Fitting a Minibinder to a Lytic Transglycosylase

A surface that mixes nonpolar side chains, charged groups and exposed backbone poses a double problem: a binder must cover the greasy patches while offering partners to any polar groups it takes away from water. Such a site lies on the catalytic region of a lytic transglycosylase from Desulfuromonadia.

Target sequence: MTFKCTFIFVLTIAVMAQGNNAHAYCFEEAGQLYGINPLVLRSIAGVESGNKPDAVGKNTNGSYDVGLMQINTIWKSTLGPERWKHLGDACYNTKTGAWILAACISKYGYNWRAVGCYNSQTPEKSEIYAKKVFEKLERLKNGKEPQPLDKDMEAVLTAHVEEIVAAKQEGRKLPKKKVLKFIPYTRLPKAKLHQPPPAPVGEPSAPVPVPWQ

Starting minibinder, 72 residues: LRFRDDDDLVDMLEWLLEGAHDDEDVEGLVESLLTMLIKSGKIKKLSKEFIAKLKRKYGRIYERVVNNLKNQ

Predicted structure:
């Protein structure tokens, strides 16, 4: 009786801890907001910050990259103070990263070129970055790291990645329209910045980890 | 969109020049991009055609940034 109760208690804590991390980062919610597969967002967070919501990167131009999705401080004026004060919150940081990726998708289509754009529009930097995100995504798909339970989205992303890899090995270009069928039928305006995610209600749960100049 | 160097800043500014945006929606971003590019000296290395396009679309912001930097 006592040993069984202790074992159940330990399992409950482990399950809740894993679930709390997944929900606290809002990959599914951010993906729904912008029509992006949550595994792509999760893969970007892994590459950008190692899933650390307090990560900070300094750039040679004096700007900083903030949080889980490494949001550059140049976006501060566009976001405004009510949104910006929440960028230390992992959930809001993820939604903001999804907004940036959505702008890339509007320009390049729903493909690995758009994922590379999250880092840089320069073709060589973009390709290197997209390969890093692809490798992280393959680890998540193969059960090397915790994953969302959405099998349909995993299957769609897997097929998309396999088609891109095959096309690259064969020297073919992917039709942009095939990539767009992975996005829910919310149409994205071409070459436009989408609206940033609404500011959360209430006080930020964590400070922005960068002193502002 | 990590904006690690001036090439990334120029690429973003070029994208804004190509895109159909309301100027009010991106004014702060354009001001930040121009401030960094003028401070670094990169703006002087851009083509005359690019600068002309920039001034046609964002001329008010361009002059504001130049004036603000002169007053520092």
């Amino acid at each position: 009786m006592t040993f069984k109760c202790t074992f159940i208690f330990v399992l409950t804590i482990a399950v809740m801890a894993q679930g709390n991390n997944a929900h606290a980062y809002c990959f599914e919610e951010a993906g729904q907001l912008y029509g992006i597969n949550p595994l792509v967002l999760r893969s970007i967070a892994g590459v950008e910050s190692g899933n650390k919501p307090d990560a900070v990167g300094k750039n040679t131009n004096g700007s900083y990259d903030v949080g889980l999705m490494q949001i550059n401080t140049i976006w501060k004026s566009t976001l405004g103070p009510e949104r910006w004060k929440h960028l230390g919150d992992a959930c809001y940081n993820t939604k903001t990263g999804a907004w940036i990726l959505a702008a890339c998708i509007s320009k390049y289509g729903y493909n690995w070129r758009a994922v590379g754009c999250y880092n840089s529009q320069t073709p060589e930097k973009s390709e290197i970055y997209a390969k890093k995100v692809f490798e992280k995504l393959e680890r998540l798909k193969n059960g090397k790291e915790p994953q969302p339970l959405d099998k349909d989205m995993e299957a769609v992303l897997t097929a998309h990645v396999e088609e891109i890899v095959a096309a690259k090995q064969e020297g073919r270009k992917l039709p942009k329209k095939k990539v767009l069928k992975f996005i829910p039928y919310t149409r994205l305006p071409k070459a436009k910045l989408h609206q940033p995610p609404p500011a959360p209600v209430g006080e930020p749960s964590a400070p922005v980890p960068v002193p502002w100049q | 969109l990590r904006f690690r160097d001036d090439d990334d800043l120029v690429d973003m500014l070029e994208w804004l020049l190509e895109g159909a945006h309301d100027d009010e929606d991106v004014e702060g971003l354009v001001e930040s991009l121009l401030t960094m590019l003028i401070k670094s000296g990169k703006i002087k290395k851009l083509s005359k055609e690019f600068i002309a396009k920039l001034k046609r679309k964002y001329g008010r912001i361009y002059e504001r940034v130049v004036n603000n930097l002169k007053n520092q």

All structures and effects here are computed rather than measured, with each effect judged by comparing predicted interfaces. The starting binder meets the target through its N-terminal loop, its first two helices and the loop between them. Each round edits the best design so far, called the reference.

Round 1. The edits W15K, A20D and H21W yield a binder predicted to grip the target more firmly than the starting design. In the loop between the helices, His21 lay against target Lys192; the larger Trp21 covers target Ala103, Ala191 and Leu193, a nonpolar patch that plausibly suits an indole. Binder Asp20 adds a backbone hydrogen bond to Ala191. In helix 1, Trp15 contacted target Ala103 and Lys107, whereas Lys15 meets Gln121. The binder also shifts, losing the salt bridge from its Asp5 to target Lys125. No single edit can be credited, and all three enter the new reference.

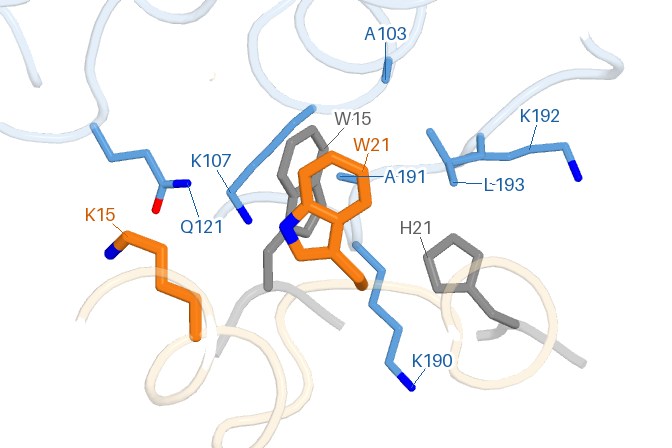
W15K and H21W near target Ala103, Lys107, Gln121, Ala191 and Leu193, with old side chains gray, new ones orange and target residues blue. Here and below, any dashes link polar atoms that lie close in one sampled model; the text follows the consensus of the predictions, so the two can differ.

Round 2. Versus the reference, the D20K, L29H variant is predicted to be much the weaker binder. Binder Asp20 bonded to target Ala191 through its backbone, and Leu29 of helix 2 rested on target Ile74 and Trp75. A polar histidine may suit that greasy patch poorly, but the variant cannot be placed reliably. Neither edit is kept.

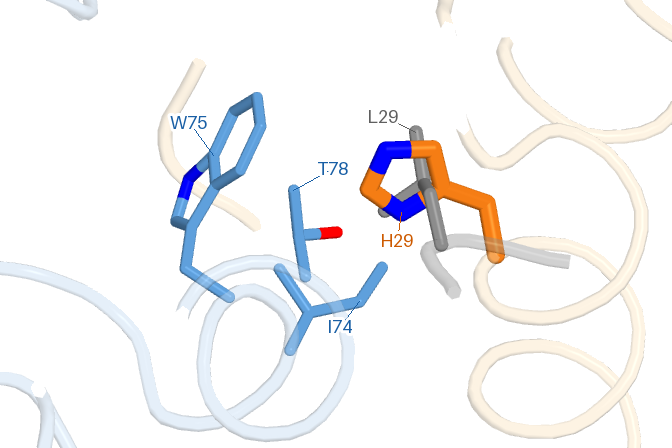
L29H beside target Ile74, Trp75 and Thr78.

Round 3. With R2N, R4T and S32W, the binder is expected to bind far less avidly. Binder Arg2 paired with target Glu48, Arg4 made backbone bonds to target Thr60, and Ser32 bonded to the backbone of target Ile74. Lost positive charge or crowding by tryptophan could be responsible, though no dependable structure emerges. The reference stands.

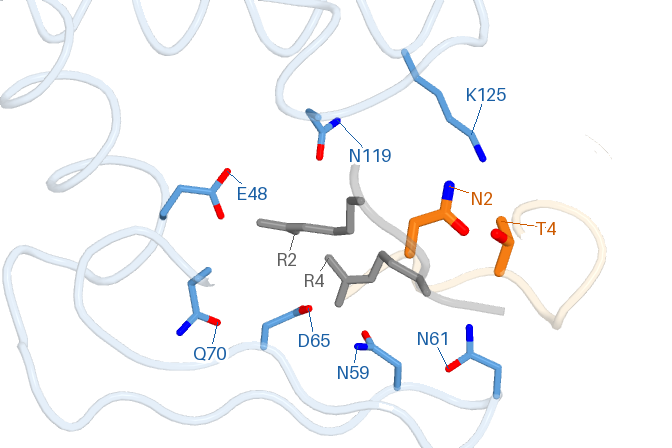
R2N and R4T overlaid on the reference pose, near target Glu48, Asp65 and Asn119.

Round 4. For G19W with M36T, the computed interface is far worse than that of the reference. In the connecting loop, Gly19 only brushed target Lys190, while Trp19 reaches target Lys107, Tyr108 and Gln121. However, binder Met36 lay across target Asn61, Ser63 and Ile74, a surface the shorter Thr36 scarcely reaches, and binder Asp20 and Asp22 lose their backbone bonds to target Ala191. The new contacts apparently cannot repay these losses, and both edits are dropped.

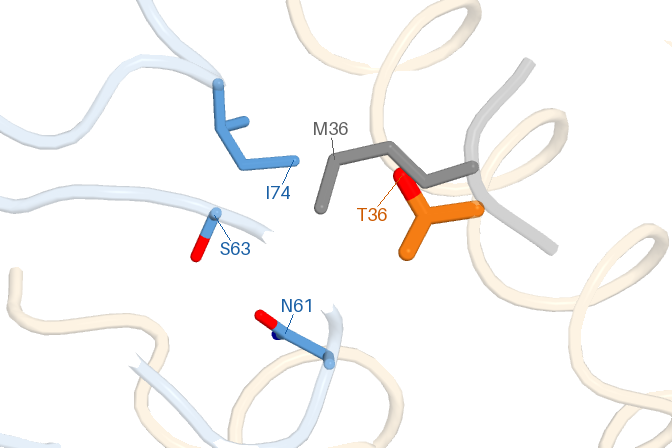
M36T beside target Asn61, Ser63 and Ile74.

Round 5. Carrying L29D, S32F and T35S, the binder is predicted to bind far worse than the reference, which stays. In helix 2, Leu29 covered target Ile74 and Trp75, Ser32 sat against Ile74, and Thr35 had no lasting contact. The new arrangement is uncertain, but burying a carboxylate or forcing a ring into a serine's space could each be costly.

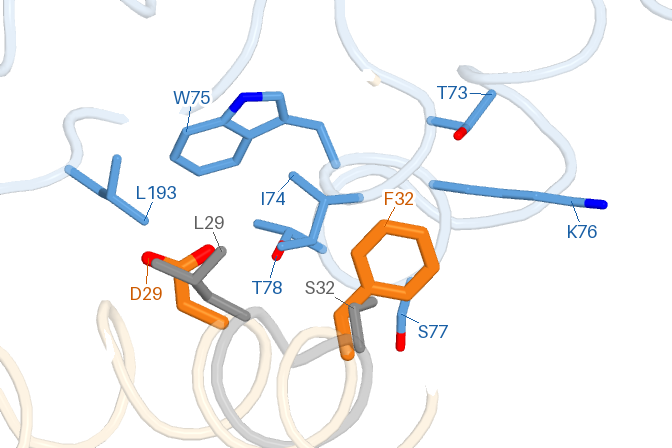
L29D and S32F overlaid on the reference pose, near target Ile74, Trp75 and Thr78.

Round 6. The W21E, D22W variant's modelled affinity declines sharply relative to the reference. Binder Trp21 covered target Ala103, Ala191 and Leu193, whereas Glu21 finds no stable partner. Binder Trp22 meets target Ala103 and Lys107, but the pose moves and the backbone bonds from positions 20 and 22 to Ala191 disappear. An indole one residue along seems unable to replace that arrangement, and the edits are discarded.

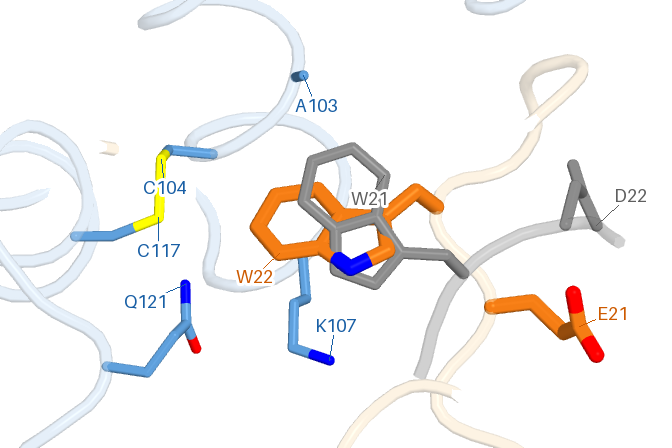
D22W and W21E near target Ala103, Cys104 and Lys107, with the old binder overlaid on the new pose.

Round 7. W21D with L33A yields a binder expected to grip the target far less firmly, so the reference is retained. Binder Trp21 occupied the patch around target Ala103, and Leu33 of helix 2 touched target Ile74. Both edits remove nonpolar surface, a plausible cause, although the variant's placement is unresolved.

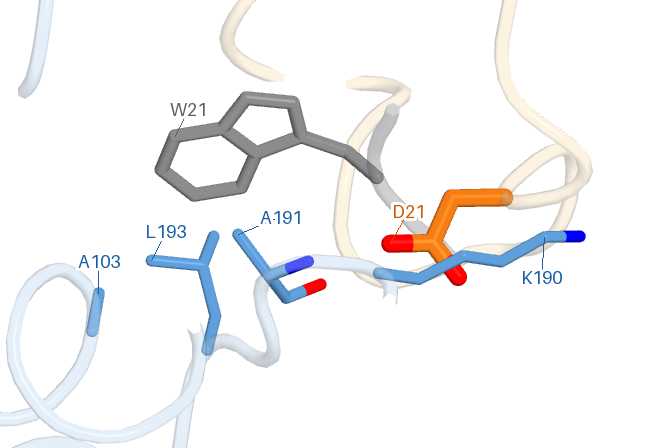
W21D overlaid on the reference pose, near target Ala103, Ala191 and Leu193.

Round 8. Versus the reference, the R2M, L9V variant is predicted to be the stronger binder. Binder Arg2 formed a salt bridge with target Glu48. Met2 gives this up and nestles among target Ile71, Asn72, Ile100 and Tyr118, keeping the backbone bond to Asn119 and adding one to Asn72. A flexible, uncharged side chain probably suits this largely nonpolar pocket. Binder Leu1 also gains backbone bonds to target Trp75 and Asn119, while Phe3 loses its hold on target Ser63 and Asn72. In helix 1, Leu9 rested on target Asn61, which Val9 merely grazes. The contacts point toward Met2, but the edits are not tested separately. Both pass into the new reference.

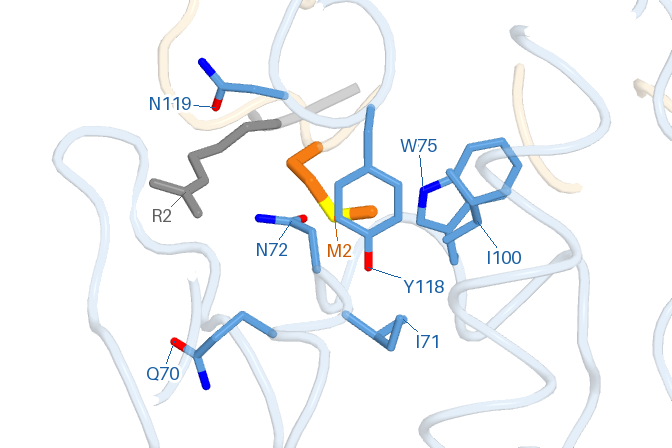
R2M among target Ile71, Asn72, Ile100, Tyr118 and Asn119.

Round 9. With K15W and W21D, the binder is predicted to bind far less avidly, and the reference holds. Binder Lys15 lay on target Gln121, and Trp21 on target Ala103 and Ala191. The variant gives no trustworthy contacts, but restoring the original Trp15 apparently cannot offset exchanging the loop's indole for a carboxylate.

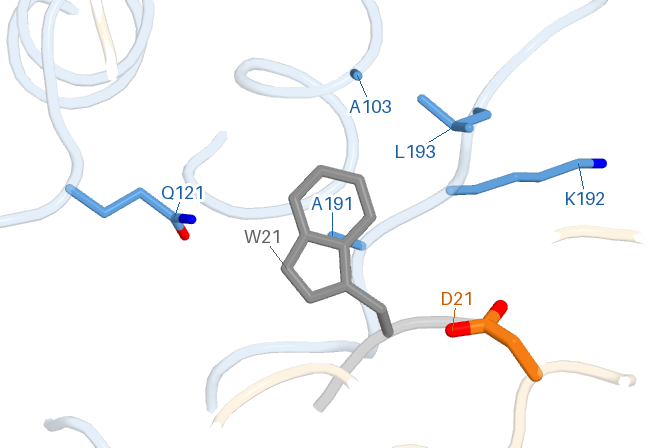
W21D overlaid on the reference pose, near target Ala103, Gln121 and Ala191.

Round 10. For R4F with M36I, the predicted interface falls far below that of the reference. Binder Arg4 formed salt bridges with target Glu48 and Asp65 and hydrogen bonds to Gln70 and Asn119, none of which a phenyl ring can supply. The branched Ile36 may also fit target Asn61, Ser63 and Ile74 less well than Met36 did. The variant has no clear placement, and neither edit is kept.

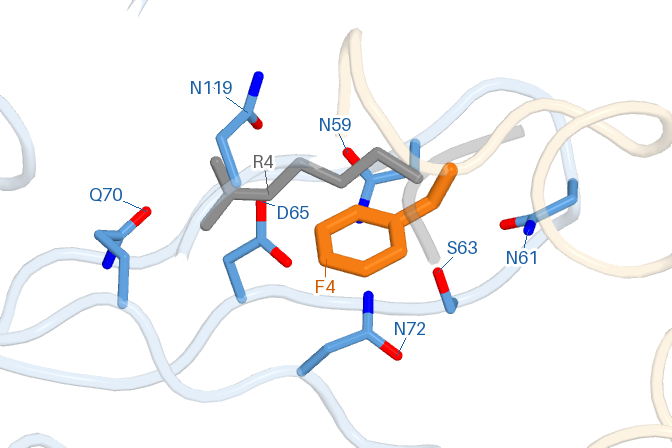
R4F overlaid on the reference pose, near target Asn59, Asp65, Gln70 and Asn119.

Round 11. Carrying L1V and F3L, the binder is modelled as binding far worse, leaving the reference unchanged. Binder Leu1 fitted among target Trp75, Ile100 and Cys104, with backbone bonds to Cys117, Tyr118 and Asn119; binder Phe3 covered target Ile74 and Trp75. Both replacements are smaller but still nonpolar, which suggests that shape matters, though their contacts cannot be established.

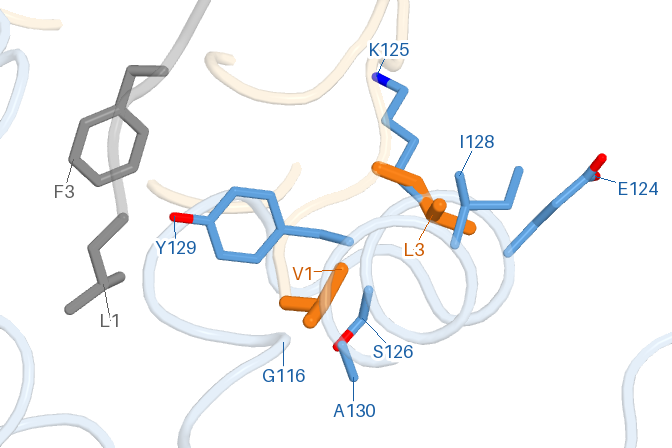
L1V and F3L overlaid on the reference pose, with target Gly116, Lys125, Ile128 and Tyr129.

Round 12. The F3R, S32D, M36A variant's computed affinity drops steeply relative to the reference. Binder Phe3, Ser32 and Met36 all converged on target Ile74. Two new charges and a shortened side chain would plausibly spoil that enclosure, but no reliable pose confirms it. All three edits are set aside.

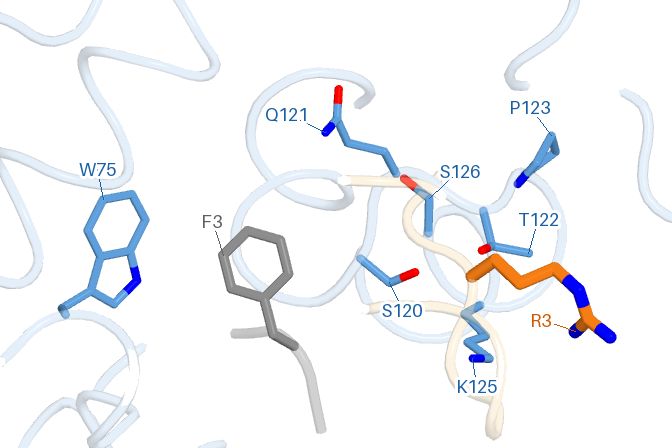
F3R overlaid on the reference pose, with target Trp75, Ser120, Gln121 and Lys125.

Round 13. R4F with D5S yields a binder predicted to hold the target far less firmly. Binder Arg4 paired with target Glu48 and Asp65, and Asp5 with target Lys125. The variant's position is uncertain, but neither replacement can form a salt bridge, so lost charge pairing is a reasonable explanation. The reference stays.

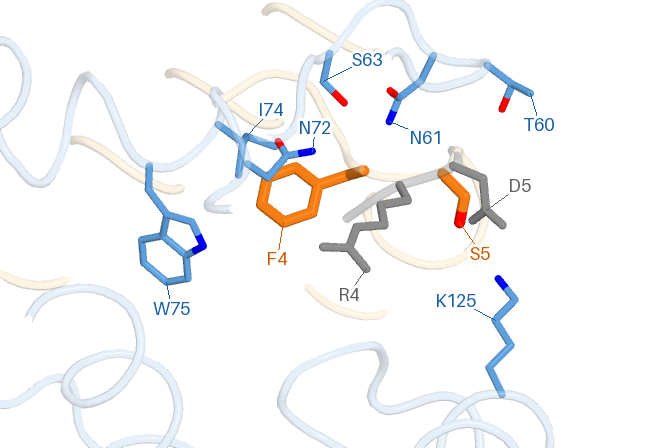
R4F and D5S overlaid on the reference pose, with target Thr60, Asn61, Asn72 and Lys125.

Round 14. Versus the reference, the L1P, M2R, F3S variant is expected to be a far weaker binder, and it is not adopted. Binder Leu1, Met2 and Phe3 together covered target Ile71, Ile74, Trp75 and Ile100. No credible new contacts emerge. Since Arg2 is accommodated in earlier references, suspicion falls more on proline's constrained backbone and the loss of the phenyl ring.

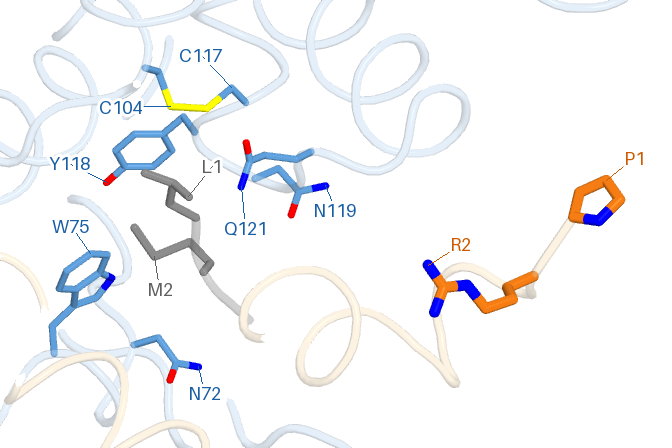
L1P and M2R overlaid on the reference pose, near target Trp75, Cys117, Tyr118 and Asn119.

Round 15. With L1Y, D20A and L29F, the binder is predicted to bind much less avidly. Binder Leu1 and Leu29 both touched target Trp75, and Asp20 formed a salt bridge with target Lys107. Aromatic rings may overfill the leucine sites, and alanine removes the charge, but the variant cannot be positioned with confidence. The reference is retained.

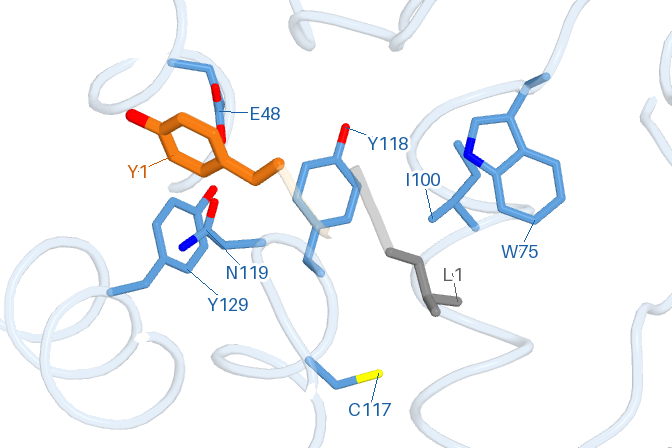
L1Y overlaid on the reference pose, near target Trp75, Ile100, Cys117 and Tyr118.

Round 16. For W21D with G28D, the modelled interface is far poorer than that of the reference. Binder Trp21 covered target Ala103 and Ala191, while Gly28 of helix 2 skimmed target Ser77 and Thr78. The new contacts are unknown. Every variant with an acid at position 21 fares badly, which hints at a need for nonpolar contact, although each carries another edit. Both edits are dropped.

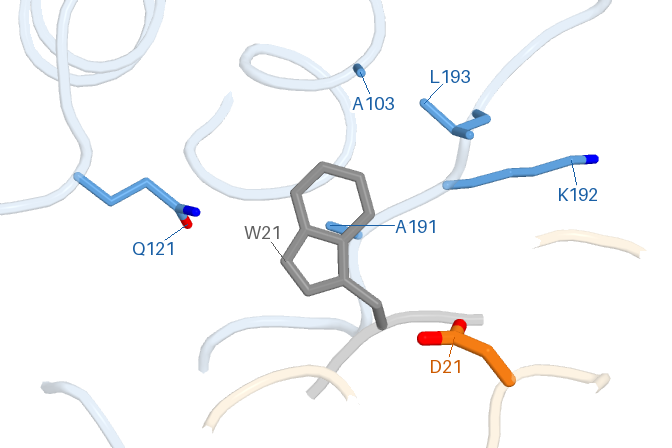
W21D overlaid on the reference pose, near target Ala103, Ala191 and Leu193.

The best design is that of round 8, carrying R2M, L9V, W15K, A20D and H21W. Its interface is confidently predicted and is computed to be far better than that of the starting design.

Final sequence: LMFRDDDDVVDMLEKLLEGDWDDEDVEGLVESLLTMLIKSGKIKKLSKEFIAKLKRKYGRIYERVVNNLKNQ

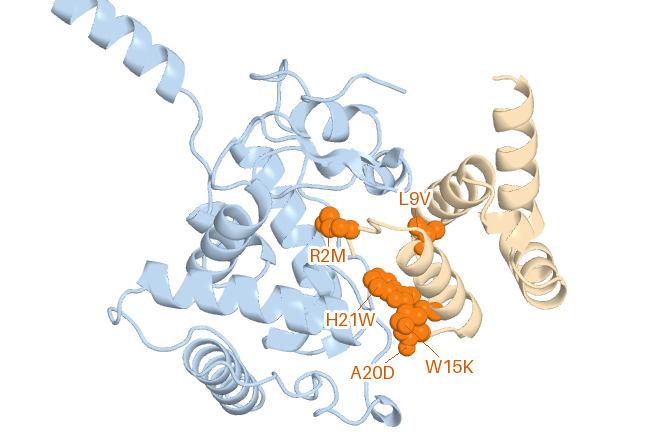
The final complex, with the target pale blue, the binder pale orange and side chains that differ from the start as orange spheres.

The predictions favor an N-terminal loop that combines close nonpolar fit with charge pairing. Binder Leu1 and Met2 pack around target Ile100 and bond to the target's backbone, while Phe3 covers target Ile74 and Trp75. Binder Arg4 supplies a cation for target Glu48 and Asp65, and Asp5 and Asp8 supply anions for target Lys125.

In the connecting loop, they favor an aromatic Trp21 over target Ala103 and Ala191, flanked by backbone bonds from binder Asp20 and Asp22. Along helix 2, they favor aliphatic Leu29, Leu33 and Met36, with a small Ser32, around target Ile74 and Trp75. Because the edits come in groups, each individual preference remains an inference. Taken together, the predictions advise against placing charges on the nonpolar patches, removing the arginine at position 4, or resizing the residues that already fit around target Ile74 and Trp75.